The target is a LuxR-type helix-turn-helix domain from a bacterium of the Terrabacteria group, a fold generally associated with DNA binding. The site consists of a loop carrying Phe34, Ile35 and Ser36 and the helix that follows, which presents Arg37, His38, Thr39, Ile42, Tyr43 and Ser46.

Target sequence: MWRLSMKHLTKRELEVCKYLTQGLDNSEIAARLFISRHTVKIYVSSIIEALGAKNRTEAAYILAKRNIM

The binder is a 116-residue nanobody, numbered sequentially along its chain.

Starting sequence: EVKLVESGGGLVQPGGSLRLSCAASGSIFSFLIMGWYRQTPGKQRDLVADITRGGSTDYGDSVKGRFTISRDNTKNTVYLQMNSLKPEDTAVYYCYGIDKSKESYWGQGTQVTVSS

Co-folded model of the target and the binder:
């Protein structure tokens, strides 16, 4: 059960997950999605919480490993 | 039901100024982020500017130095001062907010047209 959150991730949040696994920082993600860095920071926080990760680095690792399966 | 209501759009000459306002109605709560996006036909919505509850701002590259965003947290209202307007600024401008539950809200949009 690699998606553990009871929260509903938006389509935008799922796009952010993709870029997290590619190693982009918040400014790079913001530029790709044409949104603010503030909005990216909120999405990253939601993703970290949804995955039960300790931080951004662990969240990216979880997403990359789980998506290989 | 929360609604975002834009005002202040219209037709203006190049080099002119406009001030957009957007007020939240139907609820008494604070947005984490309020801001503005714009869209031209055939393109996706692009960030114009947003501002956090604490006053931290972010701007799209094409509007830096010309546009200024501000907010009044007590009225749940965000403002966009647009100076030195160019024909390229012609678009539908959408008010945008994210509340404490991380829900996104969009206004109906207001047309800004910059034409000589």
């Amino acid at each position: 059960m690699w998606r553990l959150s009871m929260k509903h991730l938006t389509k935008r949040e799922l796009e952010v997950c993709k870029y997290l696994t590619q190693g982009l920082d918040n400014s790079e993600i913001a530029a790709r999605l044409f949104i603010s860095r503030h909005t990216v920071k909120i999405y990253v926080s939601s993703i970290i919480e949804a995955l039960g990760a300790k931080n951004r680095t662990e969240a990216a690792y979880i997403l990359a490993k789980r998506n290989i399966m | 039901e929360v609604k975002l209501v834009e005002s202040g759009g219209g037709l203006v000459q190049p080099g002119g100024s406009l001030r957009l306002s957007c007020a939240a109605s139907g609820s008494i709560f604070s947005f984490l982020i309020m801001g503005w996006y714009r869209q031209t036909p055939g393109k996706q919505r692009d960030l114009v500017a947003d501002i956090t509850r604490g006053g931290s701002t972010d701007y799209g590259d094409s509007v830096k130095g010309r546009f200024t965003i501000s907010r009044d947290n007590t009225k749940n209202t965000v403002y966009l001062q647009m100076n030195s307007l160019k024909p390229e600024d012609t678009a539908v401008y959408y008010c945008y907010g994210i509340d404490k539950s991380k829900e996104s809200y969009w206004g109906q949009g207001t047309q800004v047209t910059v034409s000589s």

At the outset, its framework covers the target's loop, CDR2 meets the beginning of the helix, and CDR1 and CDR3 lie farther along it. Each variant is compared with its parent, the best design up to that point. However plausible they appear, all structures and binding effects described here are computed, not measured.

## Variant 1: I33L/T57S

In the computational screen, I33L/T57S is predicted to leave binding about unchanged. In CDR1, Leu33 keeps the isoleucine's contacts with target His38 and Ile42 and adds Thr39, while CDR2 position 57 remains at the margin of the interface. Elsewhere, binder Leu32 loses target Ile42, and framework Leu47 loses target Phe34 and Ile35. Gains and losses may cancel, and the parent is retained.

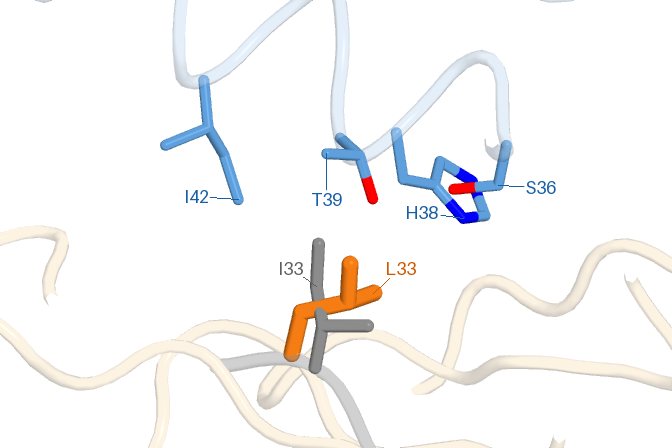
I33L near target Ser36, His38, Thr39 and Ile42, with the old side chain gray, the new one orange and target residues blue. Dashes in these pictures mark polar contacts in a single prediction; a bond that most other predictions lack is treated as absent in the text.

## Variant 2: S30G/I98L

S30G/I98L likely favors complex formation. CDR1 position 30 has no persistent target contact as serine or glycine. In CDR3, Ile98 rests against target Thr39, whereas Leu98 meets Ile42, a more hydrophobic partner. That pairing may outweigh the loss of binder Leu47's backbone hydrogen bond to target Phe34 and binder Lys102's salt bridge to target Glu49, although neither mutation is tested alone. Both are carried forward.

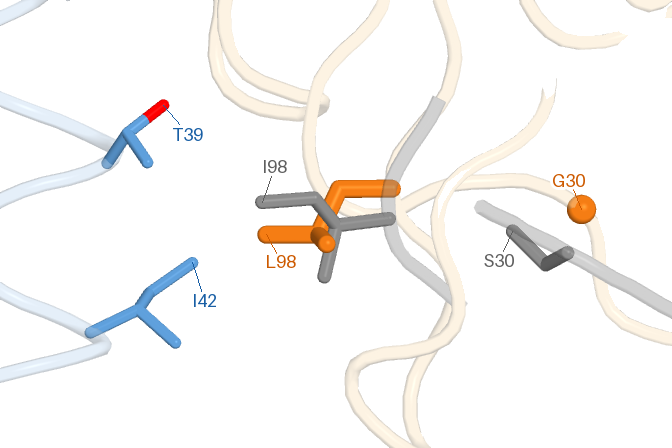
I98L and S30G, with target Thr39 and Ile42.

## Variant 3: S56F/K102R

Relative to the parent, S56F/K102R weakens the predicted association. In the parent, Ser56 of CDR2 hydrogen-bonds to target His38, and Lys102 of CDR3 lies against target Ile42 and Ser46. Phenylalanine cannot make that bond, and arginine keeps the charge but has a broader tip. The variant cannot be placed reliably, so the cause is uncertain, and it is dropped.

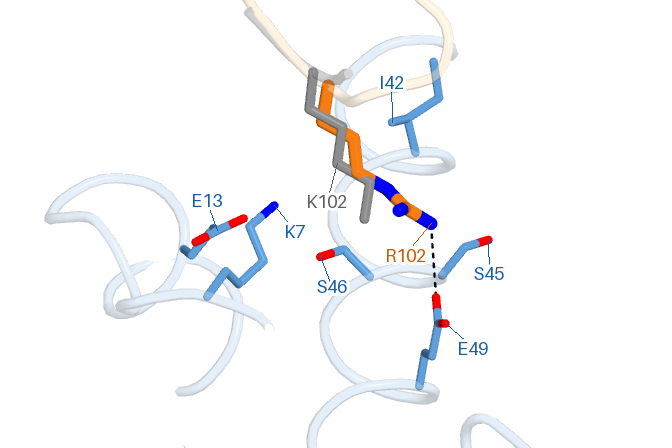
K102R among target Lys7, Glu13, Ile42, Ser45, Ser46 and Glu49.

## Variant 4: L32W/D58E

With L32W/D58E, the binder is likely on par with its parent. Trp32 in CDR1 touches target Ile42 just as leucine does. In CDR2, Glu58 preserves the aspartate's contact with target Ser36 and its hydrogen bond to the Arg37 backbone, but replaces the salt bridge to Arg37 with simple packing. This hints that the bridge is dispensable, unless the tryptophan compensates. The parent stays.

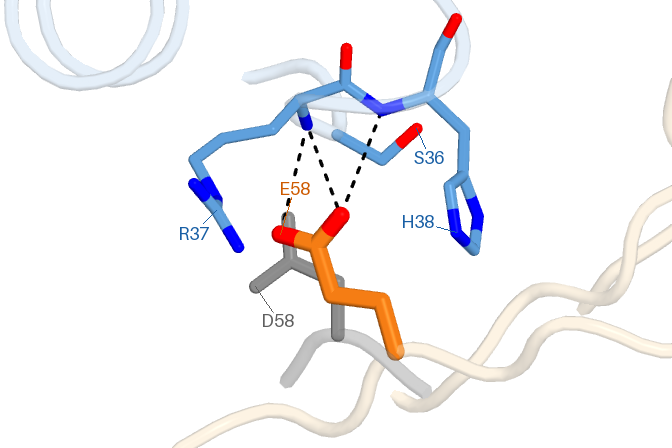
D58E beside target Ser36, Arg37 and His38.

## Variant 5: D58L

The screen predicts that D58L strengthens binding. Leucine gives up the salt bridge, the hydrogen bond and the contact with target Ser36, and instead leans on target Arg37. Arginine offers a hydrocarbon stem as well as a charge, and covering it with leucine may cost less than stripping water from an aspartate.

Binder Asp50, Leu98 and Lys102 also gain packing against target His38, Tyr43 and Glu13, respectively, while binder Ile33 loses target Ile42. This variant becomes the parent.

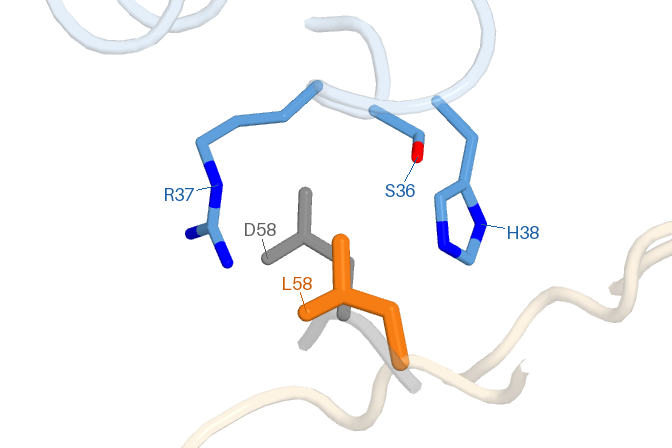
D58L beside target Ser36, Arg37 and His38.

## Variant 6: L58F

L58F likely disfavors complex formation strongly. The leucine against target Arg37 gives way to a larger, rigid ring, and no dependable binding arrangement emerges. Hydrophobicity alone therefore seems insufficient here, with size and shape probably mattering too. Leu58 is kept.

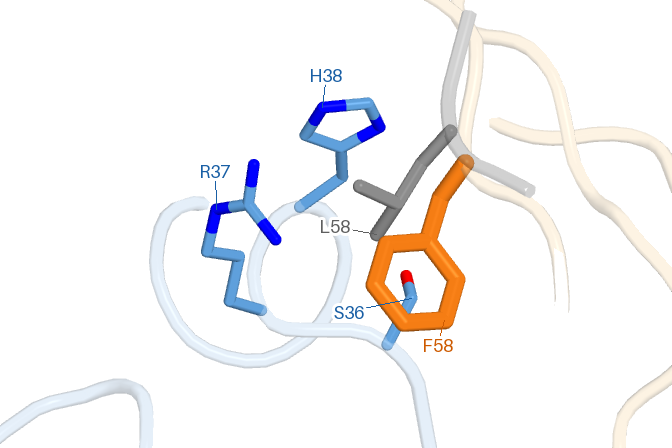
L58F with target Ser36, Arg37 and His38.

## Variant 7: D50T/T52Y

Compared with the parent, D50T/T52Y greatly weakens the modelled association. In the parent's CDR2, Asp50 hydrogen-bonds to target Ser36 and His38, and Thr52 sits against the same histidine. Threonine at 50 removes the carboxylate, while tyrosine at 52 adds considerable bulk. Either could disturb this polar cluster, but the variant's placement is too uncertain to tell. It is discarded.

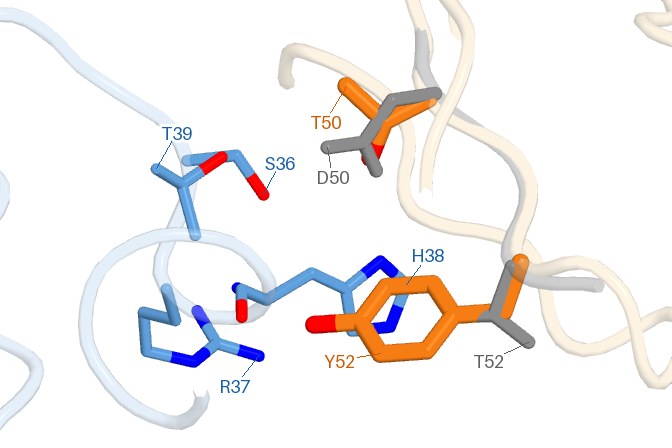
T52Y and D50T laid onto the earlier design's pose, with target Ser36, Arg37, His38 and Thr39.

## Variant 8: I33D/K102H

The I33D/K102H binder is likely much looser than its parent and has no well-defined position on the target. Aspartate puts a charge where Ile33 covers target His38 and Thr39. Histidine shortens and largely neutralizes a side chain that, as lysine, spans target Glu13, Ile42 and Ser46. Both are plausible liabilities, and neither is adopted.

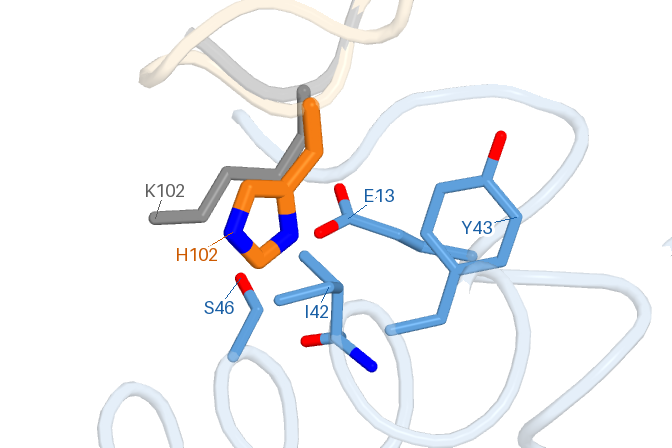
K102H laid onto the earlier design's pose, with target Glu13, Ile42, Tyr43 and Ser46.

## Variant 9: F29G/S104E

In the screen, F29G/S104E is predicted to strengthen binding greatly. In CDR3, Ser104 hydrogen-bonds to target Tyr43, whereas the longer, negatively charged Glu104 reaches target Arg12, lying against it and forming a salt bridge. Binder Ile33 regains target Ile42, and binder Lys102 exchanges its contact with target Glu13 for a backbone hydrogen bond to Tyr43.

The new charge pair is an attractive explanation. However, although CDR1 position 29 has no lasting target contact before or after, glycine could act through loop conformation, so the credit cannot be divided. Both mutations enter the parent.

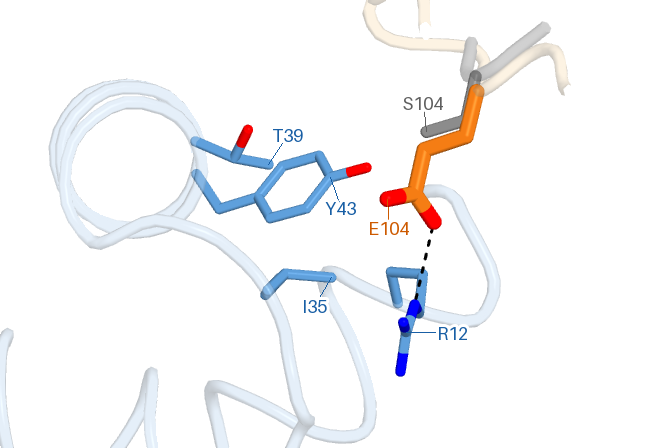
S104E with target Arg12, Ile35, Thr39 and Tyr43.

## Variant 10: Y96K/E104Q

Y96K/E104Q likely disfavors complex formation by a wide margin. In the parent, Tyr96 of CDR3 hydrogen-bonds to target Thr39. Lysine replaces its ring and hydroxyl with a flexible cation, while glutamine at 104 keeps the glutamate's shape without the charge that pairs with target Arg12. No trustworthy complex is obtained to separate these effects, and the parent stands.

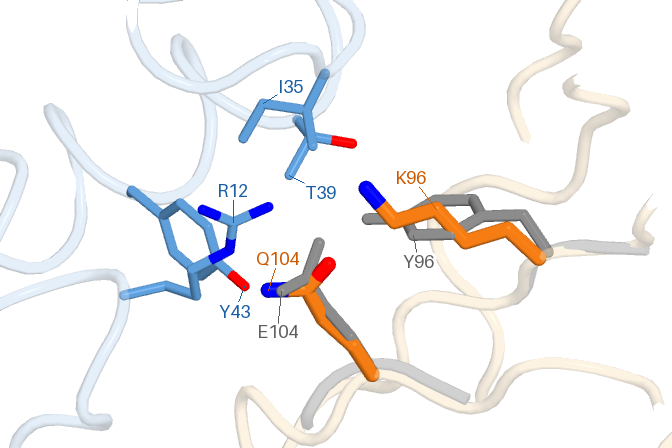
E104Q and Y96K laid onto the earlier design's pose, with target Arg12, Ile35, Thr39 and Tyr43.

## Variant 11: L32E/L58D

Relative to the parent, L32E/L58D sharply weakens the predicted association. Glu32 only grazes target Ile42, a nonpolar surface better suited to the leucine it replaces. Asp58 restores the salt bridge to target Arg37, and binder Ser56 again hydrogen-bonds to target His38. However, binder Asp50 loses its packing against His38, and binder Lys102 its backbone bond to target Tyr43. The polar gains apparently fail to repay these losses, and the variant is set aside.

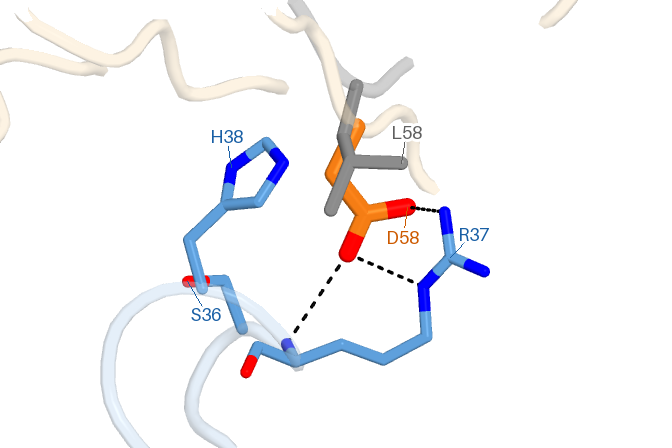
L58D with target Ser36, Arg37 and His38.

## Variant 12: K102S

With K102S, the binder is likely far looser than the parent, and its orientation becomes uncertain. Lys102 runs along target Ile42, Tyr43 and Ser46, a surface that serine is probably too short to cover. Serine could in principle keep the backbone hydrogen bond, so this single mutation points to the side chain's length, charge or both. Lysine is retained.

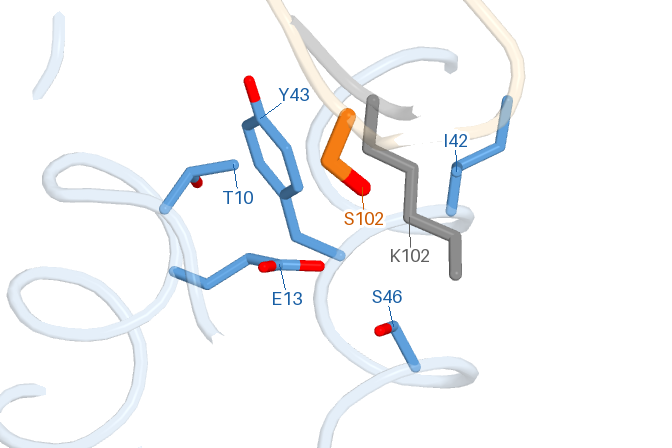
K102S laid onto the earlier design's pose, with target Thr10, Glu13, Ile42, Tyr43 and Ser46.

## Variant 13: D50T/T52H

The screen predicts that D50T/T52H weakens binding severely, with no reliable structure for the complex. As in variant 7, the carboxylate that bonds to target Ser36 and His38 is removed, and a ring replaces Thr52 beside His38. The shared D50T is a natural suspect, but both variants also enlarge position 52, so crowding remains possible. The parent is unchanged.

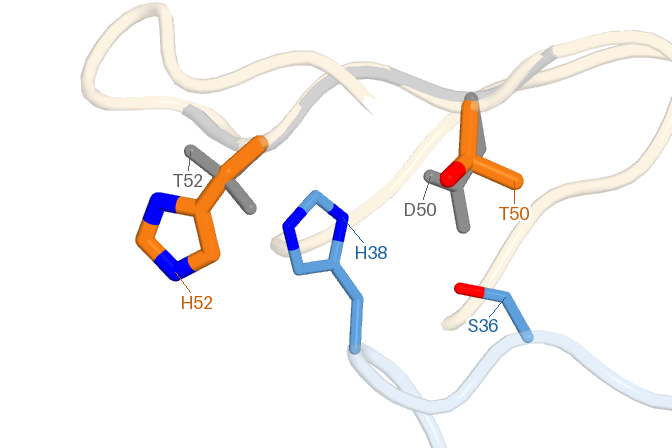
D50T and T52H laid onto the earlier design's pose, with target Ser36 and His38.

## Variant 14: L58D

L58D alone likely disfavors complex formation. Aspartate still touches target Arg37 and adds a salt bridge to it, and binder Ser56 recovers its hydrogen bond to target His38. The added contacts do not explain the result, though the cost of desolvating a charge may. The decline is smaller than in variant 11, suggesting that L32E carries a penalty of its own there. Leucine remains.

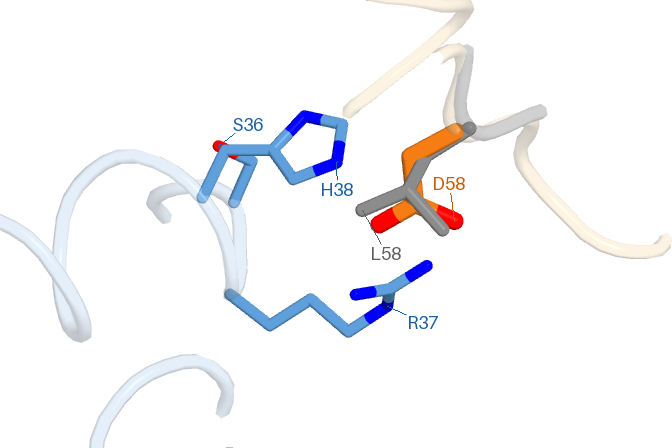
L58D next to target Ser36, Arg37 and His38.

## Variant 15: L58H

Against the parent, L58H weakens the modelled association. Histidine hydrogen-bonds to target Arg37 in place of the leucine's nonpolar contact. As with aspartate, a polar interaction seems a poor trade, perhaps because water already satisfies the arginine's polar groups. The mutation is not kept.

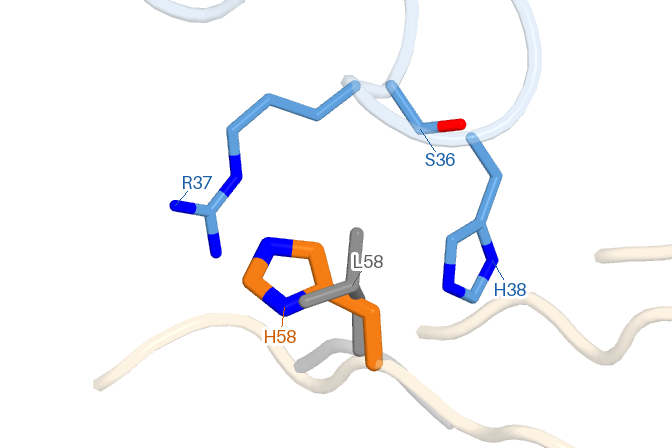
L58H next to target Ser36, Arg37 and His38.

## Variant 16: L58T

The L58T binder is likely much looser than the parent. Threonine hydrogen-bonds to target His38 but gives up the contact with Arg37. Short and branched close to the backbone, it probably cannot cover the surface that leucine does, and it is not adopted.

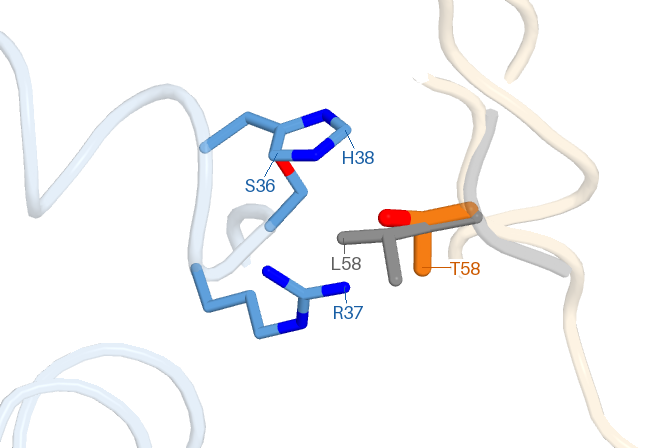
L58T next to target Ser36, Arg37 and His38.

## Variant 17: Y96D/E104N

In the screen, Y96D/E104N is predicted to weaken binding greatly, and the binder cannot be positioned with confidence. Asp96 may be too short to reach target Thr39 as tyrosine does, and Asn104 lacks both the length and the charge that glutamate brings to target Arg12. The result echoes variant 10, again without separating the positions. Neither mutation is carried forward.

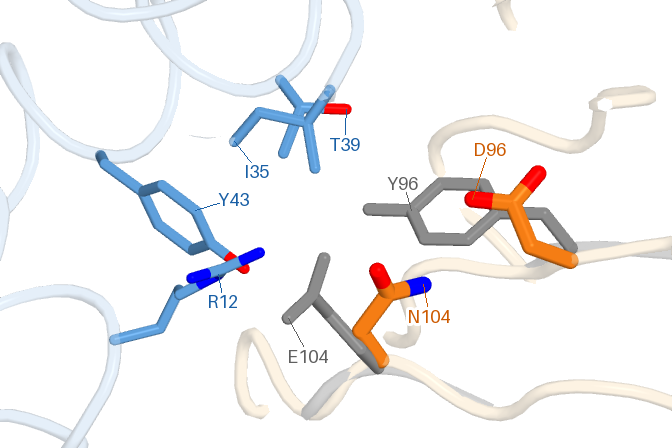
E104N and Y96D, with target Arg12, Ile35, Thr39 and Tyr43.

## Variant 18: L58N/E104R

L58N/E104R likely disfavors complex formation strongly and yields no credible binding geometry. Asparagine substitutes a polar amide for the leucine against target Arg37, while Arg104 would face target Arg12 with a like charge. Lost packing and repulsion could both contribute, and the parent is retained.

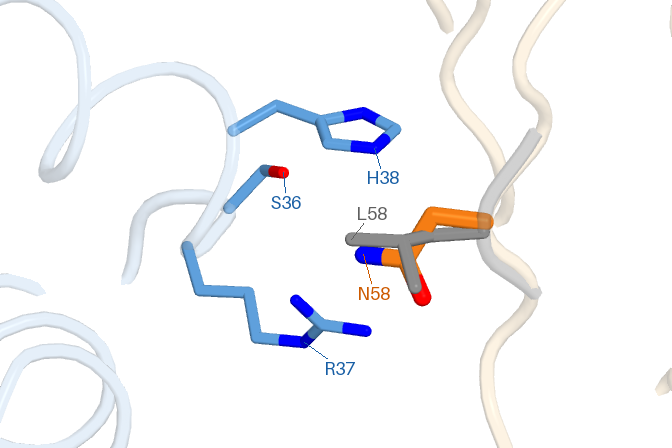
L58N laid onto the earlier design's pose, with target Ser36, Arg37 and His38.

## The final design

The best design overall is variant 9, which carries F29G/S30G/D58L/I98L/S104E. It is predicted to bind far better than the starting nanobody, with moderate confidence in the modelled interface.

Final sequence: EVKLVESGGGLVQPGGSLRLSCAASGSIGGFLIMGWYRQTPGKQRDLVADITRGGSTLYGDSVKGRFTISRDNTKNTVYLQMNSLKPEDTAVYYCYGLDKSKEEYWGQGTQVTVSS

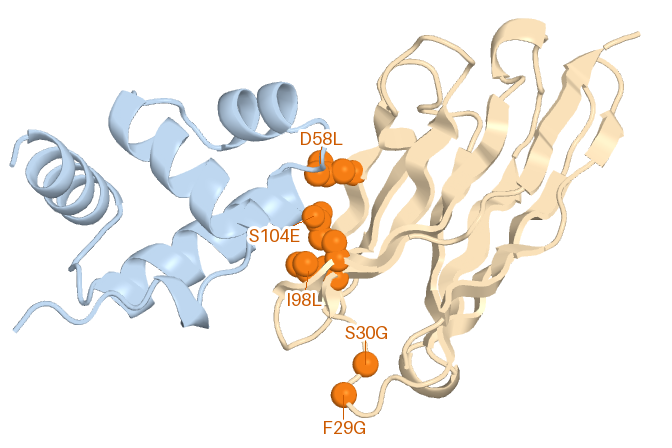
The whole final complex, with the target pale blue, the binder pale orange and side chains that differ from the start as orange spheres.

## What the target asks of a binder

The predictions favor nonpolar cover along the target's helix. Binder Leu32, Ile33 and Leu98 converge on target Ile42, with Leu98 also reaching Thr39 and Tyr43, and the long side chain of binder Lys102 extends the cover to Ser46. Binder Tyr37, Gln44 and Leu47 hold the target's loop, although these framework positions are never varied.

The favored designs also keep a few polar anchors: binder Asp50 at target Ser36 and His38, with the small binder Thr52 alongside, binder Tyr96 at target Thr39, and binder Glu104 at target Arg12. The evidence for each comes from paired mutations, as does that for the glycines at binder positions 29 and 30.

The target's arginines appear to want different partners. Arg12 is matched by glutamate, whereas Arg37 is best served by leucine at binder position 58, ahead of aspartate, histidine, threonine and phenylalanine. The predictions argue most directly against replacing that leucine or shortening Lys102. More tentatively, they argue against acidic residues at binder positions 32 and 33, rings at 52, and the loss of Asp50, Tyr96 or the negative charge at 104.